# Designing a minibinder against riboflavin synthase

A phenylalanine closes the chain of this riboflavin synthase from candidate division Zixibacteria, and it marks one end of the binding site. The site runs from that C-terminal tail, along a helix rich in nonpolar residues, to loops near the N terminus. All structures and binding effects here come from computation, and none is an experimental measurement.

Target sequence: MFTGIIQEIGIVRFAQKKGDSLLIQIESPKSSKLLKVGGSININGACQSAIKISPVSSDSGSWFEVQATSETISRTNFKFLQAGDRVNLELPLSLNDPLGGHLVTGHIDDTGRITDIKPSGGSILMRIVFKPEYNCYLVEKGSVAIDGISLTVFDVETECFTISLIPETIERTNLKFRNIGDVVNLEFDQIGKYIEKFMKKDGKGITMDFLKRHGF

Starting binder: MSERAKRRARRRFRRYYEKYLKLVKKDRKAQKILMAFVMAFKEALEEYDPEEVAKYFEKKFEKQFEKYL

Computed backbone of the complex, before any changes:
């Protein structure tokens, strides 16, 4: 599991088609030294398993390799990756690691697109457009993972929302390289998905009995 | 991982749930948000440090239901 706190910006060495899948090799001085083959890592918020890792004594840098399925390619901005691109990296939580962001699974729901970027005081505002079918998972001032980054949304509309980025977030993530028109991965909050689930139910009001039934 | 820590986290969550349940008694949308918090909390206890989960949801309660205070 992940929290949406980015640990490293990786650099794509290559992204090449292999049948219906995509082979992606990422230079990552920190993450590749901690990964093992079969280990999990979030890449722009998409959870992938490492299939190769650079040798320990490699002079050509530290890298890891994943193979993205056709389904992952279709749901994510992986279809646009090329050599030189910057990607956000997050390793899975260890025991006792803090929950610094929010509940992030690493399963991308779909993509969105940056439609506006403007300064606002000491921050930068970005506007993201997304398919309106996902609006039901959004809550004003709620959380969304954007390219794997845990962020708070506001000014939520039917098919867009705004995020406010402080300088530290920009510096530590691939957002400093993003432009208007760029495609970003979206994972909507588990809380939002549960809210949608319960909005479809015609419940007779909530009680302490609901809490007890769930082991409270 | 500790079952004792999970029990402490559930007790902390329960206290917040009881408080806000009273405040949103006649707001069906807010009640459904409370139900969602229960389910998300249960899921989080399977994957995250129980003390961190409790702190996370205490903040979520306060922010989500600020207008009822």
């Amino acid at each position: 599991m992940f929290t949406g706190i980015i640990q490293e910006i990786g650099i794509v060495r290559f992204a090449q088609k292999k049948g219906d899948s995509l082979l992606i090799q990422i230079e990552s001085p920190k993450s590749s030294k901690l990964l093992k083959v079969g280990g999990s890592i979030n890449i722009n918020g998409a959870c992938q398993s490492a299939i190769k890792i650079s040798p320990v004594s490699s002079d050509s840098g530290s890298w890891f390799e994943v193979q993205a399925t056709s389904e992952t390619i279709s749901r994510t901005n992986f279809k646009f990756l090329q050599a030189g691109d910057r990607v956000n990296l997050e390793l899975p939580l260890s025991l006792n690691d803090p929950l610094g962001g929010h509940l992030v699974t690493g399963h991308i729901d779909d993509t969105g697109r940056i439609t506006d970027i403007k300064p606002s005081g000491g921050s930068i505002l970005m506007r993201i457009v997304f398919k309106p079918e996902y609006n039901c998972y959004l809550v004003e001032k709620g959380s969304v993972a954007i390219d794997g980054i845990s962020l708070t949304v506001f000014d939520v509309e039917t098919e867009c929302f705004t995020i406010s980025l402080i300088p530290e977030t920009i510096e530590r993530t691939n957002l400093k390289f993003r432009n208007i028109g760029d495609v970003v991965n979206l994972e909507f909050d588990q809380i939002g998905k549960y809210i949608e689930k319960f909005m479809k139910k015609d419940g007779k009001g909530i009680t302490m009995d609901f809490l007890k039934r769930h082991g409270f | 991982m500790s079952e004792r820590a999970k029990r402490r986290a559930r007790r902390r969550f329960r206290r917040y749930y009881e408080k806000y349940l009273k405040l949103v008694k006649k707001d069906r949308k807010a009640q459904k948000i409370l139900m969602a918090f229960v389910m998300a909390f249960k899921e989080a206890l399977e994957e995250y440090d129980p003390e961190e989960v409790a702190k996370y949801f205490e903040k979520k309660f306060e922010k989500q239901f600020e207008k009822y205070l």

The binder has 69 residues in three helices. Initially, helix 1 lies against the target's tail (I206 to F216), helix 2 follows the target helix (Q190 to M199) and also meets the tail, and helix 3 reaches the target loop around L99. Mutations always refer to the binder. Each candidate is built from the best design so far and compared with it.

## 1. E18K and K32V

E18K with K32V outperforms the starting design in silico, and both are kept. In helix 2, V32 gives up the lysine's hydrogen bond to the target's K201 backbone, but retains F198 and M199 and adds I195. A compact nonpolar side chain plausibly suits this greasy patch. Position 18 touches target M208 with either charge. Neither mutation is isolated.

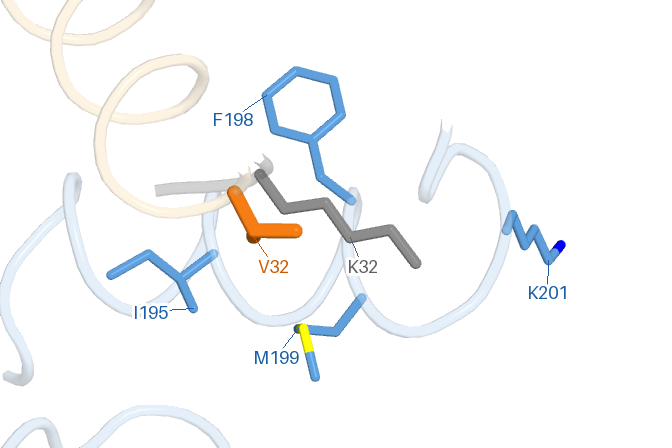
K32V beside target I195, F198, M199 and K201, with the old side chain gray, the new one orange and target residues blue. These views use one predicted model apiece and draw its polar contacts as dashes; only those that persist from model to model count as bonds in the text.

## 2. F13V, K18E and A44P

Combining F13V, K18E and A44P gives a candidate that outperforms in silico and becomes the best design so far. The pose shifts. V13 still meets target F216 but leaves L211, the restored E18 stays against M208, and position 44 moves from target L103 to M1. The gain may come from the overall reseating rather than any single contact.

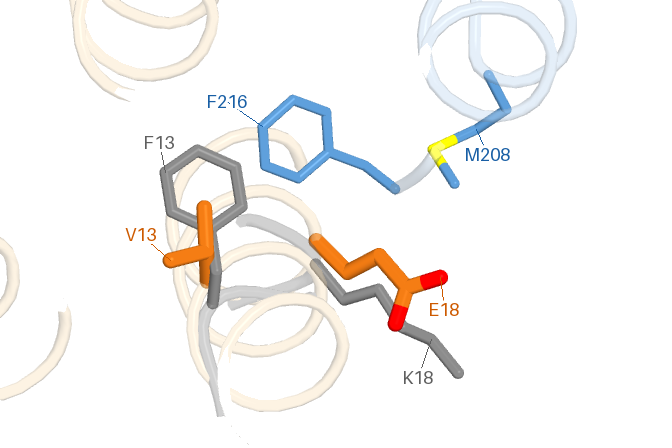
F13V and K18E near target M208 and F216, with the old binder laid onto the new pose.

## 3. I33M, V38A and A40P

The I33M, V38A and A40P candidate underperforms by a wide margin in silico. The model cannot place it reliably. Previously, I33 met target I195, V38 met L211 and F216, and A40 met Q190 and I191. Alanine offers the tail less nonpolar surface, and proline may distort helix 2 in the middle of its binding face.

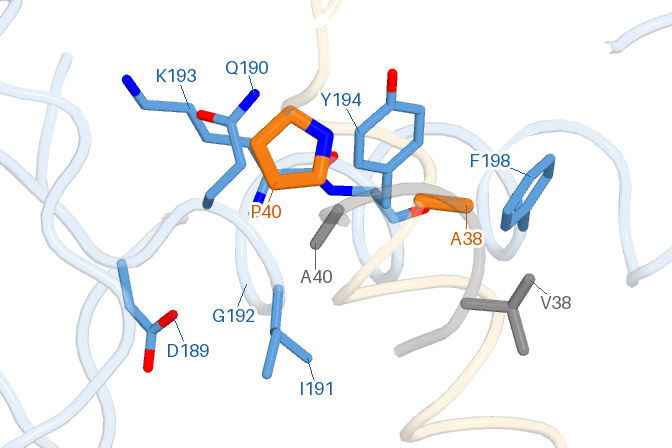
A40P and V38A laid onto the earlier pose, with target Q190, I191, Y194 and F198.

## 4. V13A, A36I and K42R

With V13A, A36I and K42R, the binder greatly underperforms in silico. Its placement becomes uncertain. A36 had nestled against target Y194, I195 and F198, where a branched isoleucine may not fit. The other mutations both alter neighbors of target F216, so the cause remains open.

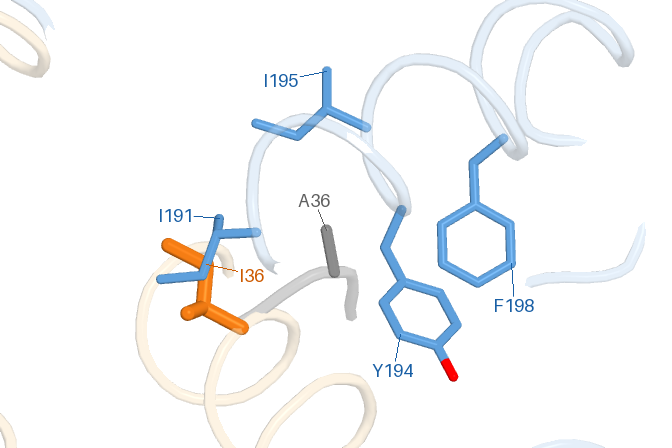
A36I laid onto the earlier pose, facing target I191, Y194, I195 and F198.

## 5. E18K, F37E and L45V

E18K, F37E and L45V together underperform severely in silico. No dependable pose emerges. The replaced residues touched target M208, I191 and F216, respectively. Lysine at 18 has already appeared in an improved design, while F37E puts a charge against nonpolar I191, making it the likelier suspect.

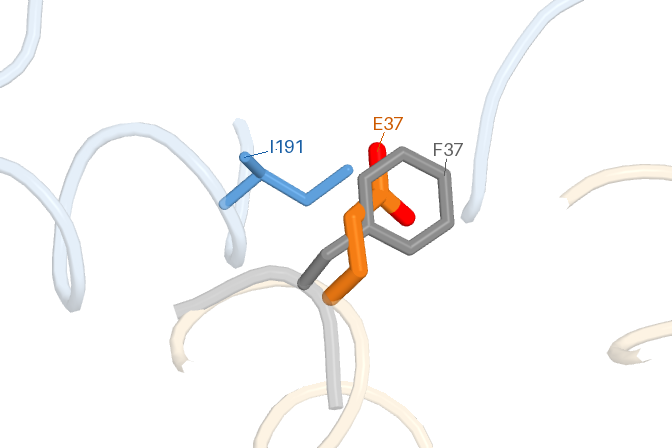
F37E next to target I191.

## 6. E18M and Y56G

Pairing E18M with Y56G makes the binder underperform heavily in silico. M18 retains target M208, but the change in helix 3 is drastic. Y56 had contacted target M1, T3, L93, L99 and H102 and hydrogen-bonded to the backbone of G100, G101 and H102. Glycine only grazes M1 and is also a poor helix former, so it probably accounts for much of the loss.

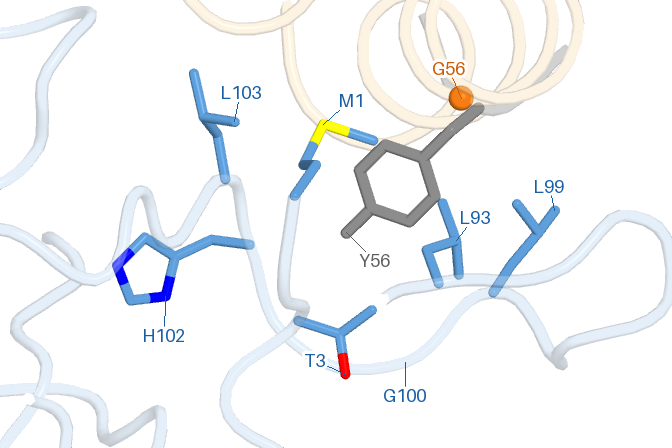
Y56G among target M1, T3, L93, L99, G100 and H102.

## 7. M35E, M39E and Y56F

The combination of M35E, M39E and Y56F markedly underperforms in silico. The model finds no convincing arrangement. Both methionines had lain against target F198 and F210, with M39 also reaching Y194 and H214. Burying glutamates among these rings is likely costly, and phenylalanine lacks the hydroxyl that Y56 offers the target loop.

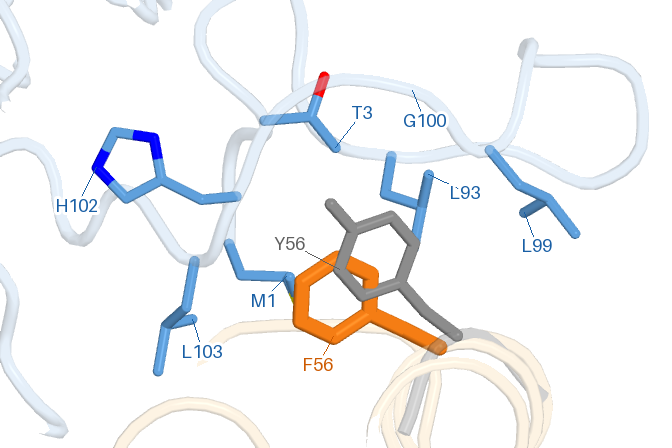
Y56F laid onto the earlier pose, near target M1, T3, L93, L99 and H102.

## 8. F37Y and K59R

F37Y plus K59R underperforms substantially in silico. Y37 still touches target I191, and R59 still touches L99. Elsewhere, binder V32 loses target I195, and Y56 loses its hydrogen bond to the G101 backbone. A hydroxyl may be unwelcome beside I191, but the contacts do not clearly explain so large a drop.

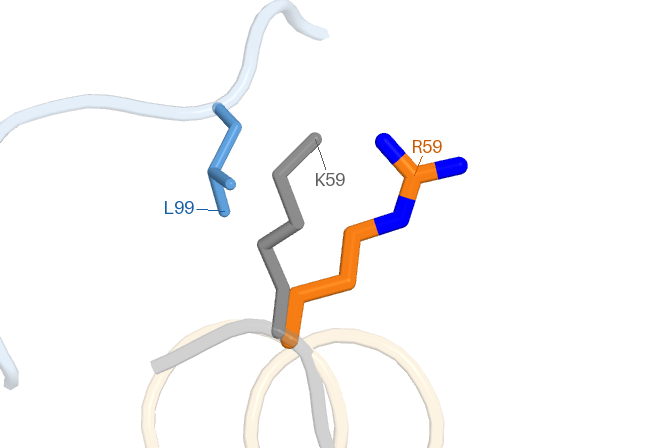
K59R beside target L99.

## 9. V32K, F37E and K60R

A candidate carrying V32K, F37E and K60R strongly underperforms in silico. Its binding position is unresolved. Charged side chains replace V32, which met target I195, M199 and I206, and F37, which met I191. Arginine may also fail to reproduce the hydrogen bonds from K60 to the target backbone at L99 and G101.

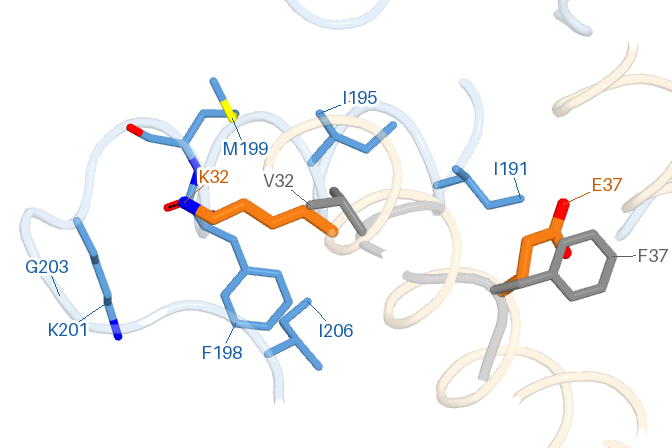
V32K and F37E with target I191, I195, F198, M199 and I206.

## 10. M35E and Y56F

M35E with Y56F underperforms in silico, though less severely than candidate 7. E35 remains against target F198, I206 and F210 but loses L211. F56 keeps most of the tyrosine's neighbors, but loses L99 and the backbone hydrogen bonds. Candidate 7 differs only by M39E, so that mutation does additional predicted harm in this background.

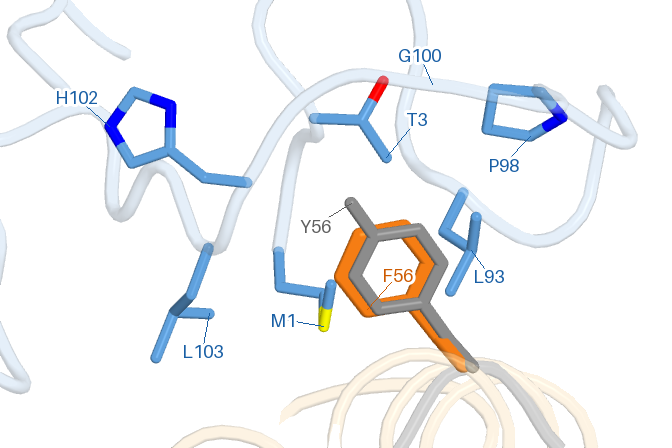
Y56F among target M1, T3, L93, G100 and H102.

## 11. A36L and Y56W

Introducing A36L and Y56W yields a binder that badly underperforms in silico. It has no well-defined pose. Leucine may crowd target Y194, I195 and F198, while tryptophan is bulkier than Y56 and cannot present the same hydroxyl to the G100 to H102 loop. Either could be responsible.

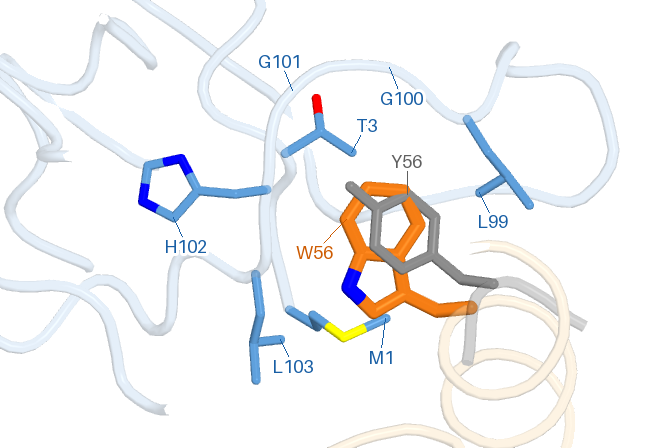
Y56W near target M1, T3, L99, G100, G101 and H102.

## 12. F37V, L45V and E52V

F37V, L45V and E52V jointly outperform the best design so far in silico, and all are carried forward. V37 keeps target I191, while V45 loses steady contact with the target, having left F216. In helix 3, V52 retains target S94 and L95 and adds L93, suggesting that this leucine-rich loop suits a nonpolar partner. The credit cannot be divided, but finding L45V tolerable here strengthens the suspicion of F37E in candidate 5.

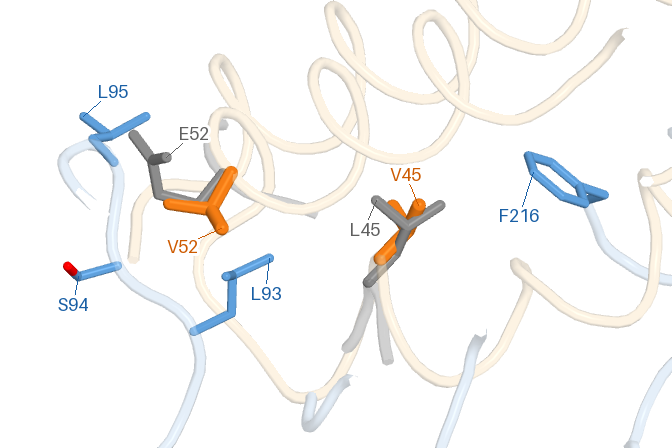
E52V and L45V with target L93, S94, L95 and F216.

## 13. Q31R, M35E and K60L

The Q31R, M35E and K60L variant underperforms considerably in silico. Q31 had rested against target I206, which R31 only brushes and E35 loses. Leucine cannot make the side-chain hydrogen bonds that K60 formed with the target backbone at L99 and G101, and binder Y56 also loses its bond to G101. Both the tail and the loop appear less well held.

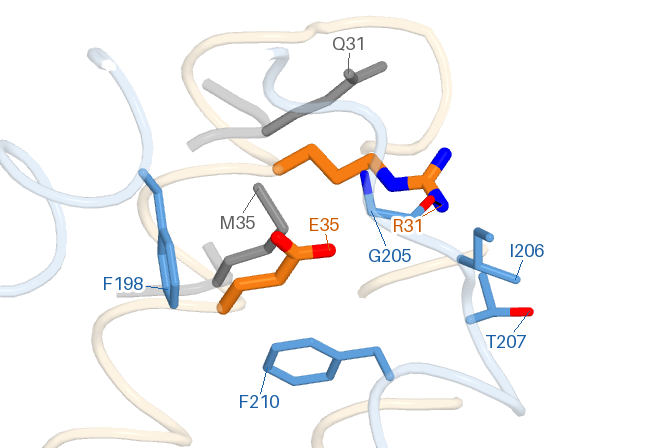
M35E and Q31R near target F198, I206, T207 and F210.

## 14. A36V, A40L and P44N

With A36V, A40L and P44N, the candidate underperforms by a large margin in silico. The model settles on no trustworthy pose. A36 faced target Y194 and I195, A40 faced Q190 and I191, and P44 touched L103. Enlarging both alanines may hold the helices apart, and asparagine is a polar partner for a leucine.

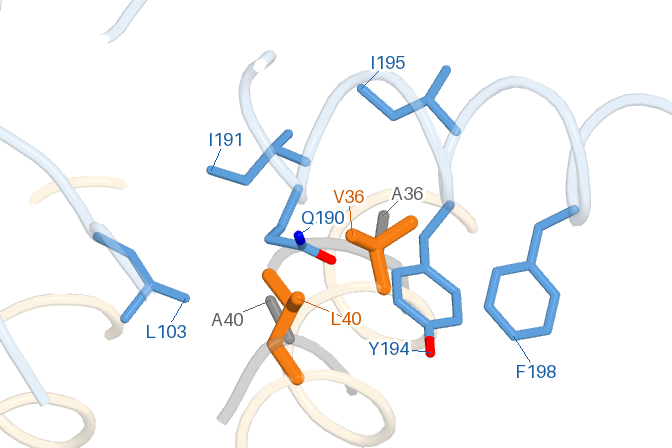
A36V and A40L facing target L103, Q190, I191, Y194 and I195.

## 15. R28K, M39E and A40L

R28K, M39E and A40L together underperform sharply in silico. Again the complex is poorly defined. Lysine may miss the hydrogen bond from R28 to the target's K201 backbone. M39E puts a charge among target Y194, F198, F210, H214 and F216, while A40L adds bulk next door.

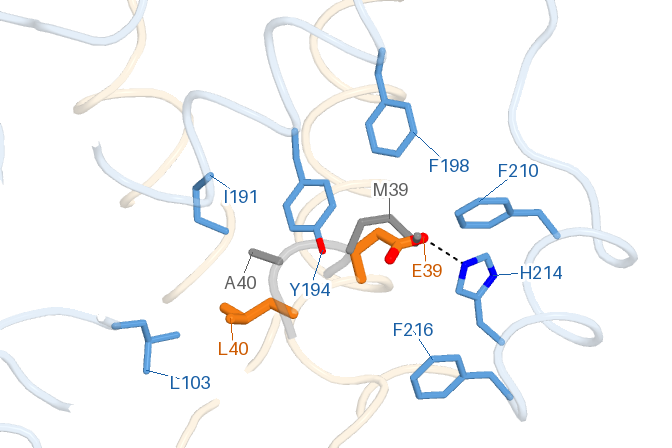
M39E and A40L with target I191, Y194, F198, F210, H214 and F216.

## 16. M39E, A40L and P44M

Combining M39E and A40L with P44M produces a binder that greatly underperforms in silico. This time a pose is available. E39 hydrogen-bonds to target H214 but loses F210 and F216. L40 adds target L103 and Y194, so leucine can be accommodated, and M44 keeps L103. The new contacts may not repay the cost of burying a charge.

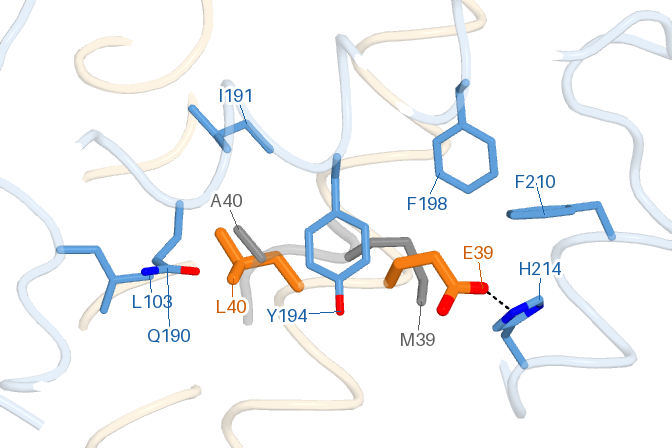
M39E and A40L among target L103, Q190, Y194, F198, F210 and H214.

## 17. M35Q, K42G and Y68F

The candidate with M35Q, K42G and Y68F underperforms severely in silico. It cannot be placed with confidence. Glutamine brings polarity to target F198, I206 and F210, and glycine removes the lysine that lay along G215 and F216 and bonded to the H214 backbone. Y68 had contacted target V139, I191 and I195 and hydrogen-bonded to D189, a bond that phenylalanine's ring cannot make.

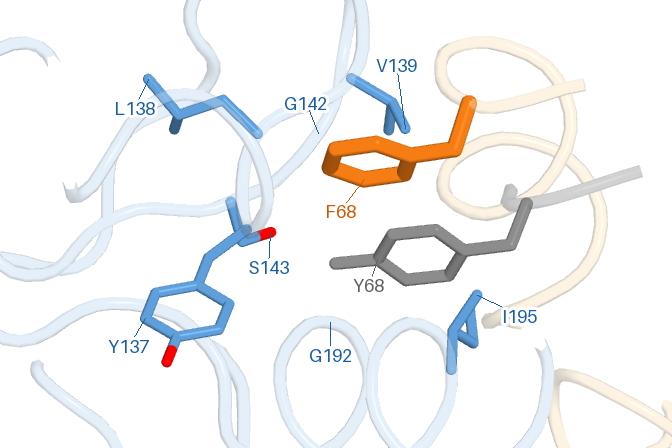
Y68F laid onto the earlier pose, near target V139, G142, S143 and I195.

## 18. M39I and K42L

M39I with K42L underperforms heavily in silico. I39 keeps target Y194, F198 and F210 but no longer reaches H214 or F216. L42 retains F216, yet loses G215 and the hydrogen bond to the H214 backbone. Nonpolar character alone seems insufficient here, and the reach of methionine and lysine probably matters.

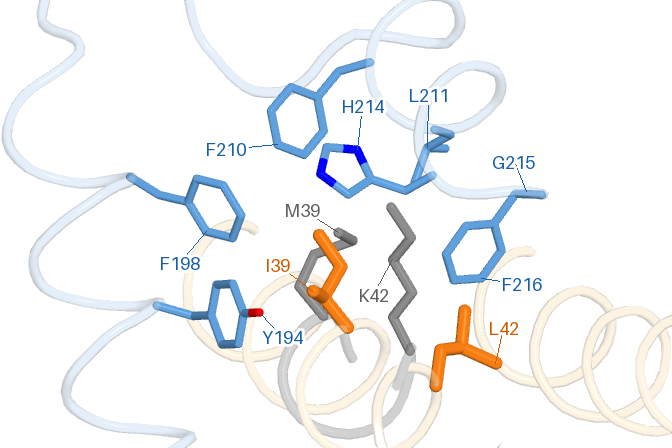
M39I and K42L beside target Y194, F198, F210, H214, G215 and F216.

## The resulting design

Candidate 12 is the best overall. It far outperforms the starting binder in silico and has a confidently predicted interface. It carries F13V, K32V, F37V, A44P, L45V and E52V, with position 18 back at glutamate.

Final binder: MSERAKRRARRRVRRYYEKYLKLVKKDRKAQVILMAVVMAFKEPVEEYDPEVVAKYFEKKFEKQFEKYL

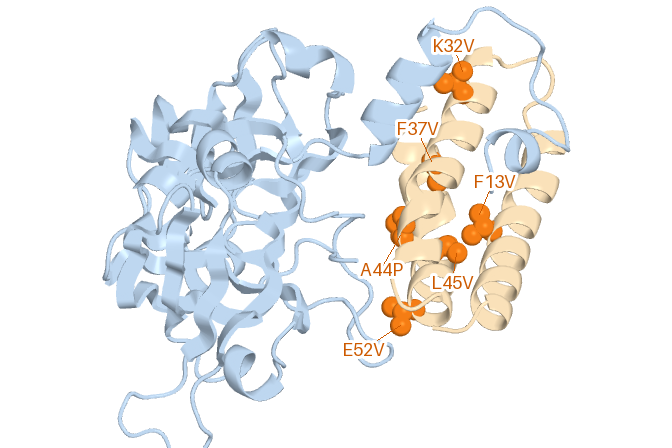
The final complex, with the target pale blue, the binder pale orange and side chains that differ from the start as orange spheres.

## What this target wants

Every candidate changes several positions, so these preferences are inferences. The predictions favor a nonpolar face on binder helix 2. Long, flexible methionines at 35 and 39 suit the target's aromatic cluster around F198 and F210, while valines at 32, 37 and 38 cover I195, I191 and the tail. Alanine is favored at 36 and 40, close against the target helix. In helix 1, V13, Y17 and L21 supply further nonpolar cover for the tail, and in helix 3, V52 suits target L93 and L95.

Around this face, the predictions favor side chains that can hydrogen-bond to the target. Binder Y56 and K60 engage the backbone from L99 to H102, K42 engages the H214 backbone, and Y68 reaches D189.

They disfavor charged or polar replacements at binder positions 35, 37 and 39, a branched residue at 39, extra bulk at 36 and 40, and proline at 40. Replacing Y56, K42 or K60 also accompanies poorer predicted binding in every candidate that tries it, even when the substitute is chemically similar.